Biochemist: The target is competence protein ComFB from Spongiibacter: MFLSEDVHNFMEALVEEEFSRRNLPSQYERSYLEDLFCLSLNALPAKYVRHALDMRMYMSPEERGELELQVRKAVENASEILRRDRRSENRDD

The starting minibinder is: SPFAGMSPEQKEAEKIILLKLLIKYVESKRKRIKRNLKREIEAAEAKGEKVDMEEALKKVDENFEKNRKKLIEAFERYLIKILGIN

This is the structural model for those sequences.
Amino acid sequence: MFLSEDVHNFMEALVEEEFSRRNLPSQYERSYLEDLFCLSLNALPAKYVRHALDMRMYMSPEERGELELQVRKAVENASEILRRDRRSENRDD
Amino acid sequence: SPFAGMSPEQKEAEKIILLKLLIKYVESKRKRIKRNLKREIEAAEAKGEKVDMEEALKKVDENFEKNRKKLIEAFERYLIKILGIN
Repeated sequence: MFLSEDVHNFMEALVEEEFSRRNLPSQYERSYLEDLFCLSLNALPAKYVRHALDMRMYMSPEERGELELQVRKAVENASEILRRDRRSENRDD
Repeated sequence: SPFAGMSPEQKEAEKIILLKLLIKYVESKRKRIKRNLKREIEAAEAKGEKVDMEEALKKVDENFEKNRKKLIEAFERYLIKILGIN
């Protein structure tokens, strides 16, 4: 039985939406986006649901705004962390 | 309406997001059905029955692909109505 296939962290979709809002996929390689995604999610409280569609359709506007703000801040902070790390990395010529 | 106050652009973006969530739900359901079917076939084979697992799983996929398009189109029409998209 693989419960992880049937239970979802709702915050994943919200982080992907924020990436799209910032137009990040056109600016960065997949490896960077994966690092940013992990850092962002690890900074957010998980919101496990069985039915993400229902959650999104029936979520109150107040709760939606609160989650979107948390996600935006997490992505901003994760972006700053990666920006600092990339400045310290060796670069091949 | 939880969608009151959205601009036309926001309504269209919301429709696309909700359609993506529907697709994700359908794919999750397909995976569950295939897992359950595989388990049933393995149990039947353990009892000496011969079952073509590849063909059975293929039929599930074919049914989902056929129904997926109809479901997406119907849900999009519903979303256009409830979001007030013209």

Every structure and binding effect we discuss is computed rather than measured.

What do S28N and R32K do? In the binder's first helix, Ser28 grazes target Glu5 and Asp6, and Arg32 forms a salt bridge with that aspartate.

Structural biologist: Predicted stability is essentially unchanged, so the starting design remains the template. Asn28 hydrogen-bonds to target His8, while Lys32 only brushes Asp6. The gain and loss may cancel.

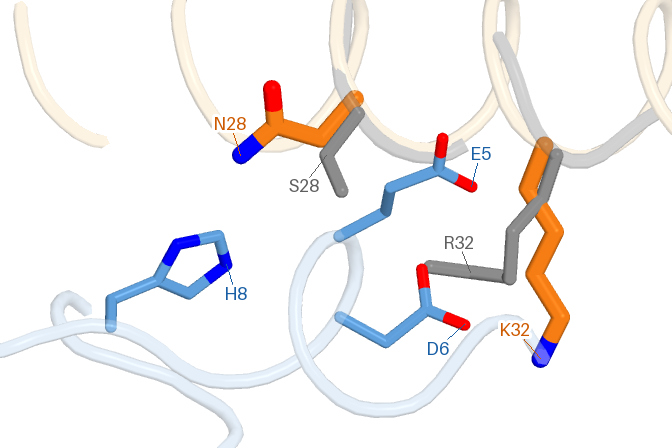
S28N and R32K near target Glu5, Asp6 and His8, with old side chains gray, new ones orange and target residues blue. In every panel, a dashed line is a polar contact in that particular model; the discussion ignores those that don't recur across predictions.

Biochemist: And I17K? Ile17, in the same helix, packs against target Glu17 and Arg56.

Structural biologist: It is predicted to destabilize the complex and is dropped. No reliable pose emerges. Lysine probably packs less well and brings an unwelcome positive charge beside Arg56.

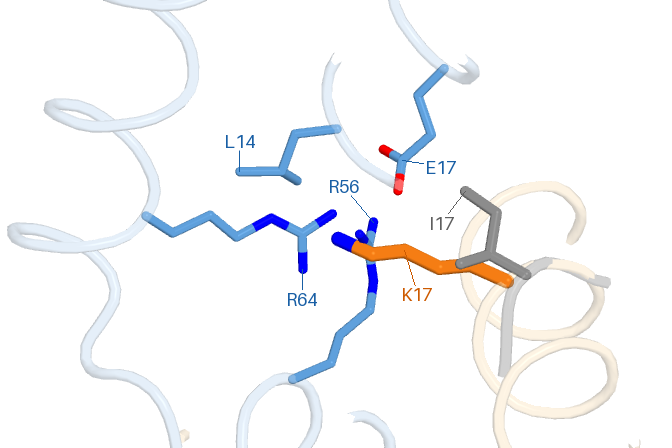
I17K overlaid on the template's pose, near target Leu14, Glu17, Arg56 and Arg64.

Biochemist: What about Q10E, K31T, K34A and I41L, at first-helix positions without steady target contacts?

Structural biologist: The prediction is a less stable complex, so the template stays. The placement is uncertain, and lost contacts don't explain it. Added negative charge might suit this acidic target poorly.

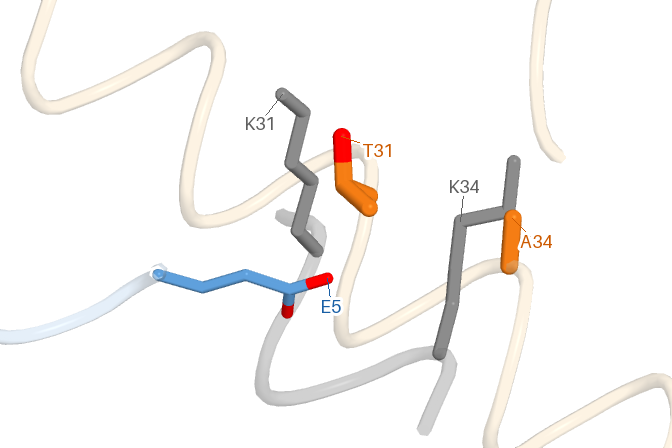
K31T and K34A near target Glu5.

Biochemist: Next come E14L, I17R, L18R and I82L. Glu14 pairs with target Arg56 and Arg64, Ile17 lies against target Glu17 and Arg56, and Leu18 covers target Leu53, Arg56 and Met57. Second-helix Ile82 skims that methionine.

Structural biologist: They are predicted to destabilize the complex, leave no dependable pose, and are discarded. Removing an acid and adding arginines beside the target's own arginines plausibly causes repulsion.

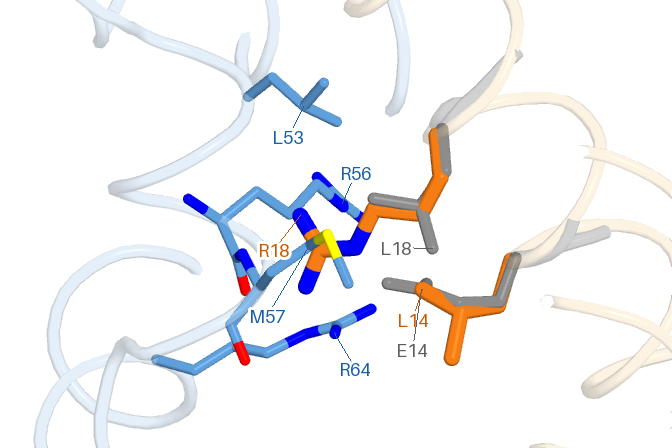
L18R and E14L overlaid on the template's pose, near target Leu53, Arg56, Met57 and Arg64.

Biochemist: How does Y25K fare? Tyr25, in the first helix, only brushes target His51.

Structural biologist: This mutation is predicted to stabilize the complex and enters the template. Lys25 forms a salt bridge with target Asp54. Its long, positively charged side chain likely exploits an acid that tyrosine leaves unpaired.

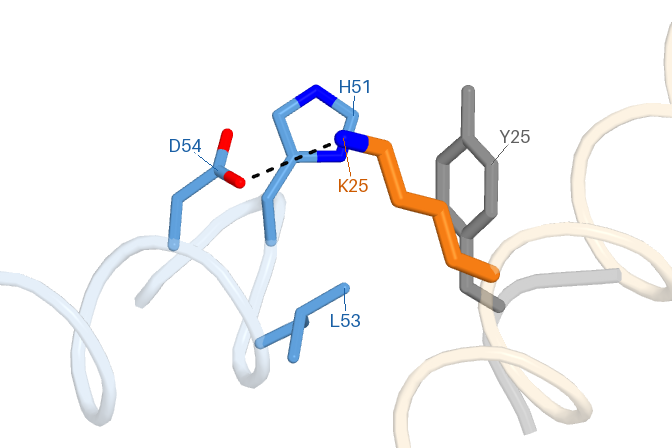
Y25K near target His51, Leu53 and Asp54.

Biochemist: And L22A with L79M? Leu22 rests on target Leu53, while second-helix Leu79 lightly touches target Met57.

Structural biologist: A large destabilization is predicted, and neither is kept. There is no trustworthy pose. Alanine probably leaves a gap beside Leu53, though Met79 could contribute.

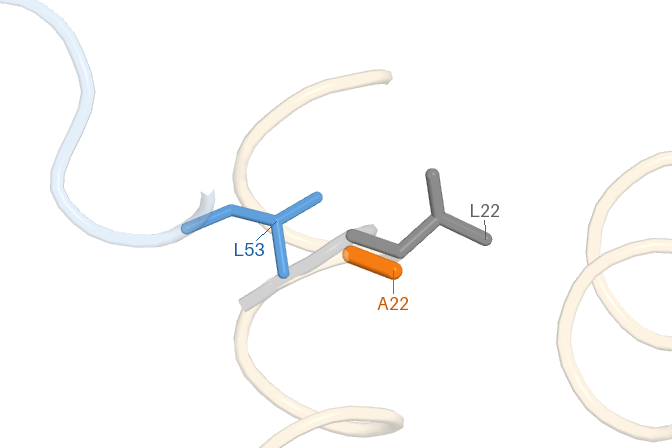
L22A overlaid on the template's pose, near target Leu53.

Biochemist: What of Q10K, K31R and, in the second helix, N63T? None of the old residues holds a steady target contact.

Structural biologist: Together they are predicted to stabilize the complex, giving a new template. Arg31 forms salt bridges with target Glu5 and Asp6, packs against Glu5 and hydrogen-bonds to its backbone. Arginine's broad charged tip suits several partners at once. Lys10 and Thr63 make no steady contacts, so Arg31 is a plausible contributor, but it isn't tested alone.

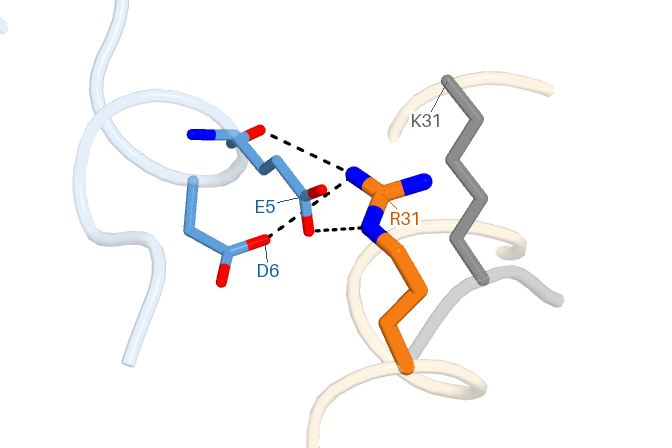
K31R near target Glu5 and Asp6.

Biochemist: Now consider F3M, R35S and F75L. Phe3, in the opening loop, grazes target Met57, Arg35 pairs with target Glu5 and Asp6, and second-helix Phe75 covers target Leu53 and Met57.

Structural biologist: The predicted complex is much less stable, with no convincing pose, so the template stands. Lost charge pairing and reduced hydrophobic coverage could both matter.

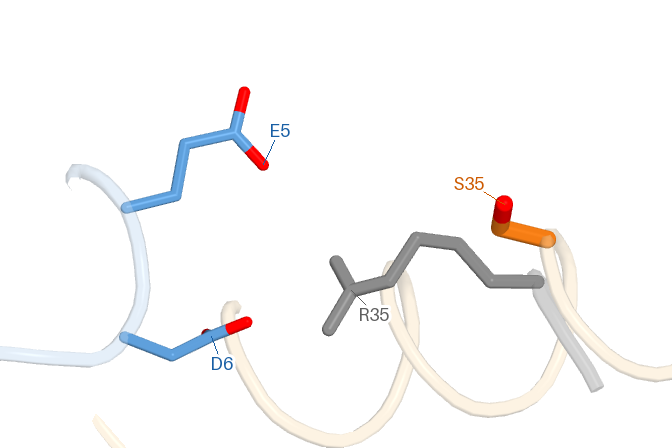
R35S overlaid on the template's pose, near target Glu5 and Asp6.

Biochemist: What happens with E14D, K25R and R31Q? Glu14 bridges to target Arg56 and Arg64, Lys25 to target Asp54, and Arg31 to target Glu5 and Asp6.

Structural biologist: These are predicted to destabilize the complex strongly and are set aside. The pose is unresolved. Aspartate may be too short, arginine may fit differently from lysine, and glutamine cannot form salt bridges.

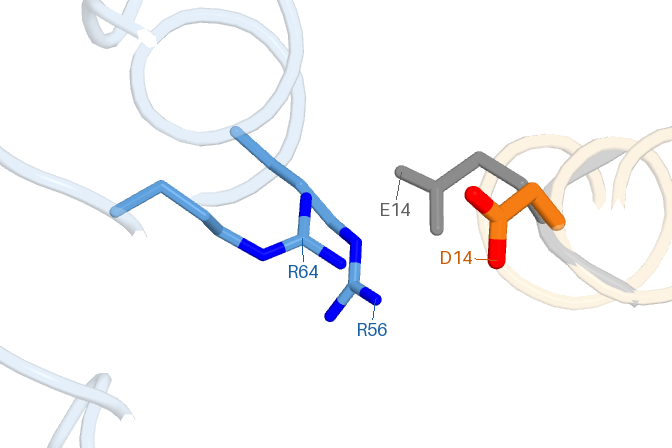
E14D overlaid on the template's pose, near target Arg56 and Arg64.

Biochemist: And M6F, I17V, V26L and K81E? Only Ile17 has steady contacts, with target Glu17 and Arg56.

Structural biologist: Stabilization is predicted, and all four join the template. Phe6, in the opening loop, packs on target Arg64, while Val17 retains only Arg56. Leu26 and Glu81 make no steady contacts. Elsewhere, Lys10 pairs with target Glu68, and Pro2 and Leu83 meet target Met57. Pro2 leaves target Pro61, Leu18 leaves Met57 and Leu21 leaves Arg56. The aromatic ring may help by covering arginine's flat surface, but this rearrangement obscures individual effects.

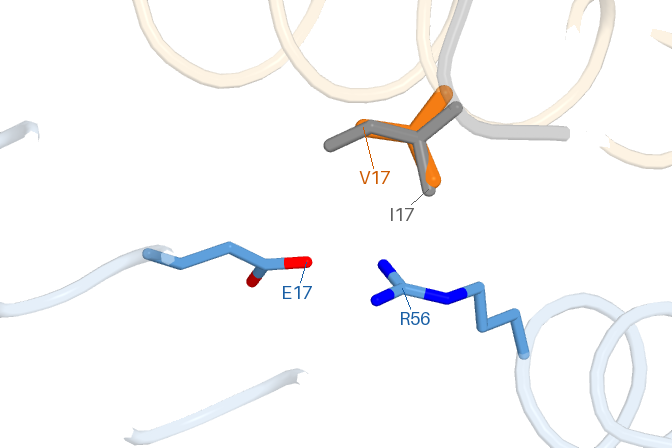
I17V near target Glu17 and Arg56.

Biochemist: How about V17I, L18V, Y78R and L83H? Val17 touches target Arg56, and Leu18 both that and target Leu53. In the second helix, Tyr78 skims target Met57 and Tyr58, and Leu83 packs on Met57.

Structural biologist: They are predicted to destabilize the complex greatly, so none carries forward. No clear pose appears. Shortening Leu18 and placing polar groups near Met57 probably undermine hydrophobic packing.

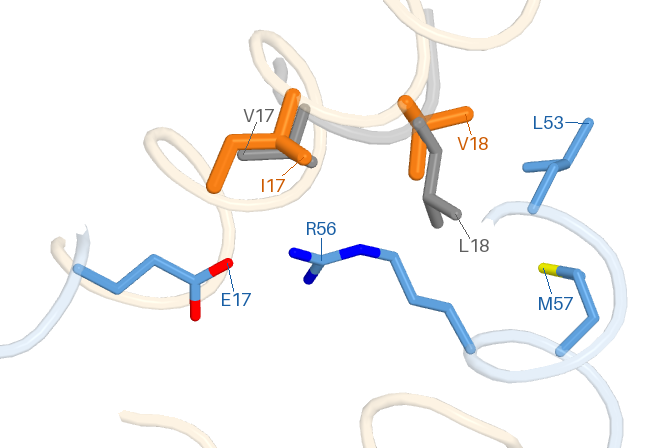
L18V and V17I near target Glu17, Leu53, Arg56 and Met57.

Biochemist: What do P2R, L18Y and L22V give? Pro2 rests on target Met57, Leu18 on target Leu53 and Arg56, and Leu22 now only grazes Leu53.

Structural biologist: The prediction shows severe destabilization and no reliable placement, leaving the template unchanged. Tyrosine may crowd a site that fits leucine, valine may fall short, and arginine seems a poor partner for methionine.

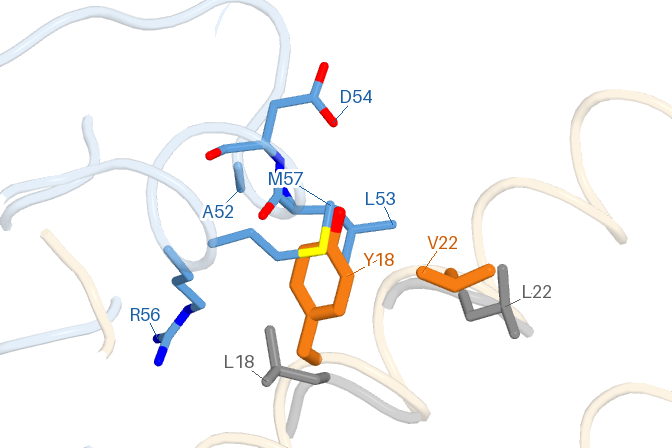
L18Y and L22V overlaid on the template's pose, near target Ala52, Leu53, Asp54, Arg56 and Met57.

Biochemist: And K10E, R31K, A74N and Y78F? Lys10 pairs with target Glu68, and Tyr78 brushes target Met57 and Tyr58. Arg31 and Ala74 lack steady contacts in this template.

Structural biologist: This candidate is predicted to destabilize the complex and isn't retained. Glu10, Lys31 and Asn74 make no steady contacts. Phe78 packs on Met57, but the binder's Pro2 and Leu83 lose it. Losing the Glu68 salt bridge may help outweigh the gains, which include Arg35 reaching target Phe2 and Glu5.

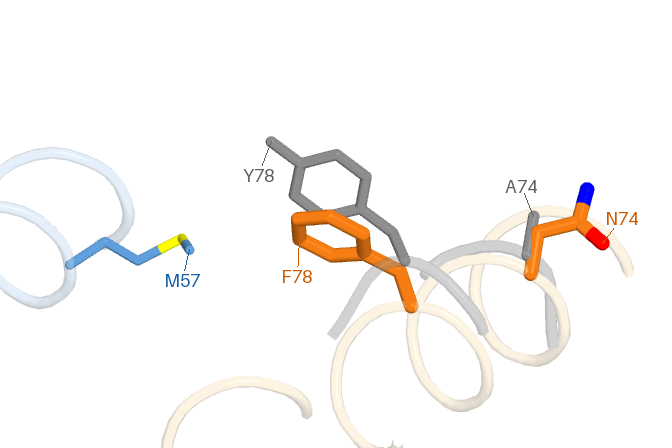
Y78F and A74N near target Met57, with the template overlaid on the candidate's pose.

Biochemist: What about S1L, K10H, E14K and L83V? Ser1 grazes target Pro61, Lys10 pairs with target Glu68, and Leu83 touches target Met57. Glu14 bridges to target Arg56 and Arg64, close to target Glu17.

Structural biologist: Predicted stability falls sharply, so the template holds. No pose is dependable. Lys14 would face two arginines, and mostly neutral histidine likely pairs poorly with Glu68.

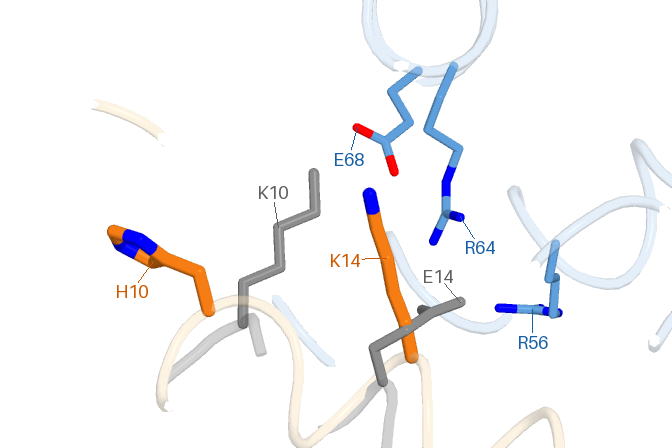
E14K and K10H overlaid on the template's pose, near target Arg56, Arg64 and Glu68.

Biochemist: Then V17I with I23P? Val17 packs on target Arg56, while first-helix Ile23 has no steady target contact.

Structural biologist: The pair is predicted to stabilize the complex and is adopted. Ile17 regains target Glu17, and Phe3 and Leu18 pack on target Met57. However, Phe6 leaves target Arg64, Lys10 approaches that like charge, and Leu83 loses Met57. Isoleucine may fill the site better, although valine also appears in an improved candidate. Pro23 makes no steady contact, and any effect of proline bending the helix is unresolved.

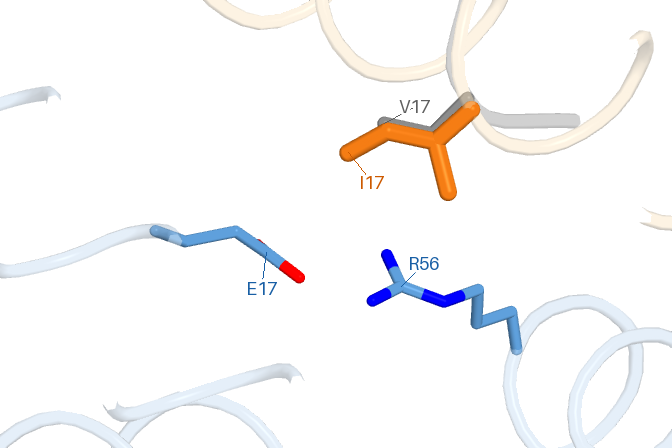
V17I near target Glu17 and Arg56.

Biochemist: And L21E, R32Q, R35Y and K69E? Leu21 packs on target Ala52 and Leu53, Arg32 sits near target Arg50, and Arg35 pairs with target Asp6. Lys69 has no steady contact.

Structural biologist: A more stable complex is predicted, and all four are kept. Glu21 still packs on Leu53, Gln32 just brushes Arg50, and Tyr35 and Glu69 lack steady contacts. Relieving repulsion between the arginines may help, but the contacts don't fully explain the gain.

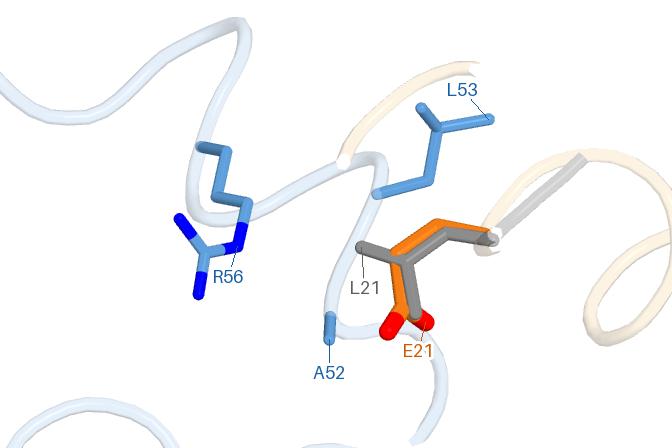
L21E near target Ala52, Leu53 and Arg56.

Biochemist: Which design comes out best overall?

Structural biologist: That last candidate, with a confidently modelled interface and a predicted complex far more stable than the starting one: SPFAGFSPEKKEAEKIILLKELPKKLESKRRQIKYNLKREIEAAEAKGEKVDMEEALKKVDETFEKNREKLIEAFERYLIEILGIN

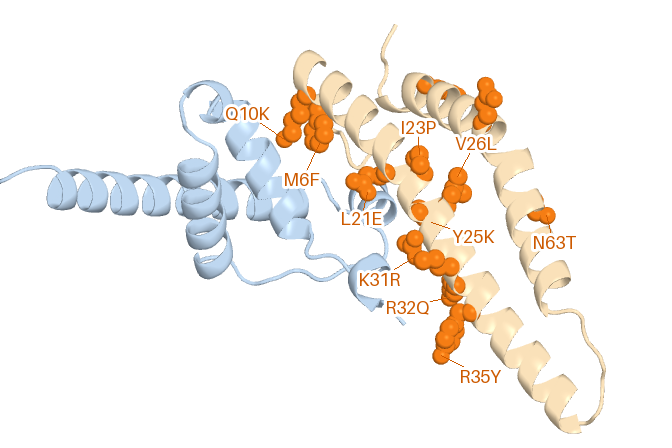
The final complex, with the target pale blue, the binder pale orange and side chains differing from the start as orange spheres.

Biochemist: So what does this target want from a binder?

Structural biologist: The predictions favor hydrophobic coverage of target Leu53 and Met57, supplied by binder Leu18, Leu22, Phe75 and Leu79, with Pro2 and Phe3 from the loop. Position 17 suits a branched hydrophobic residue against target Arg56, and Phe6 lies on target Arg64 in the final model.

Around that core, they favor matched charges: Glu14 for target Arg56 and Arg64, Lys25 for target Asp54, Arg31 for target Glu5 and Asp6, and Lys10 for target Glu68. Ser28 adds a hydrogen bond to Asp6, while positions 32 and 35 can do without arginine.

They argue against positive charges at 14, 17 or 18, smaller side chains in the hydrophobic core, and polar replacements beside Met57. Only Y25K and I17K are tested alone, so the other preferences are inferences from grouped mutations and modelled contacts.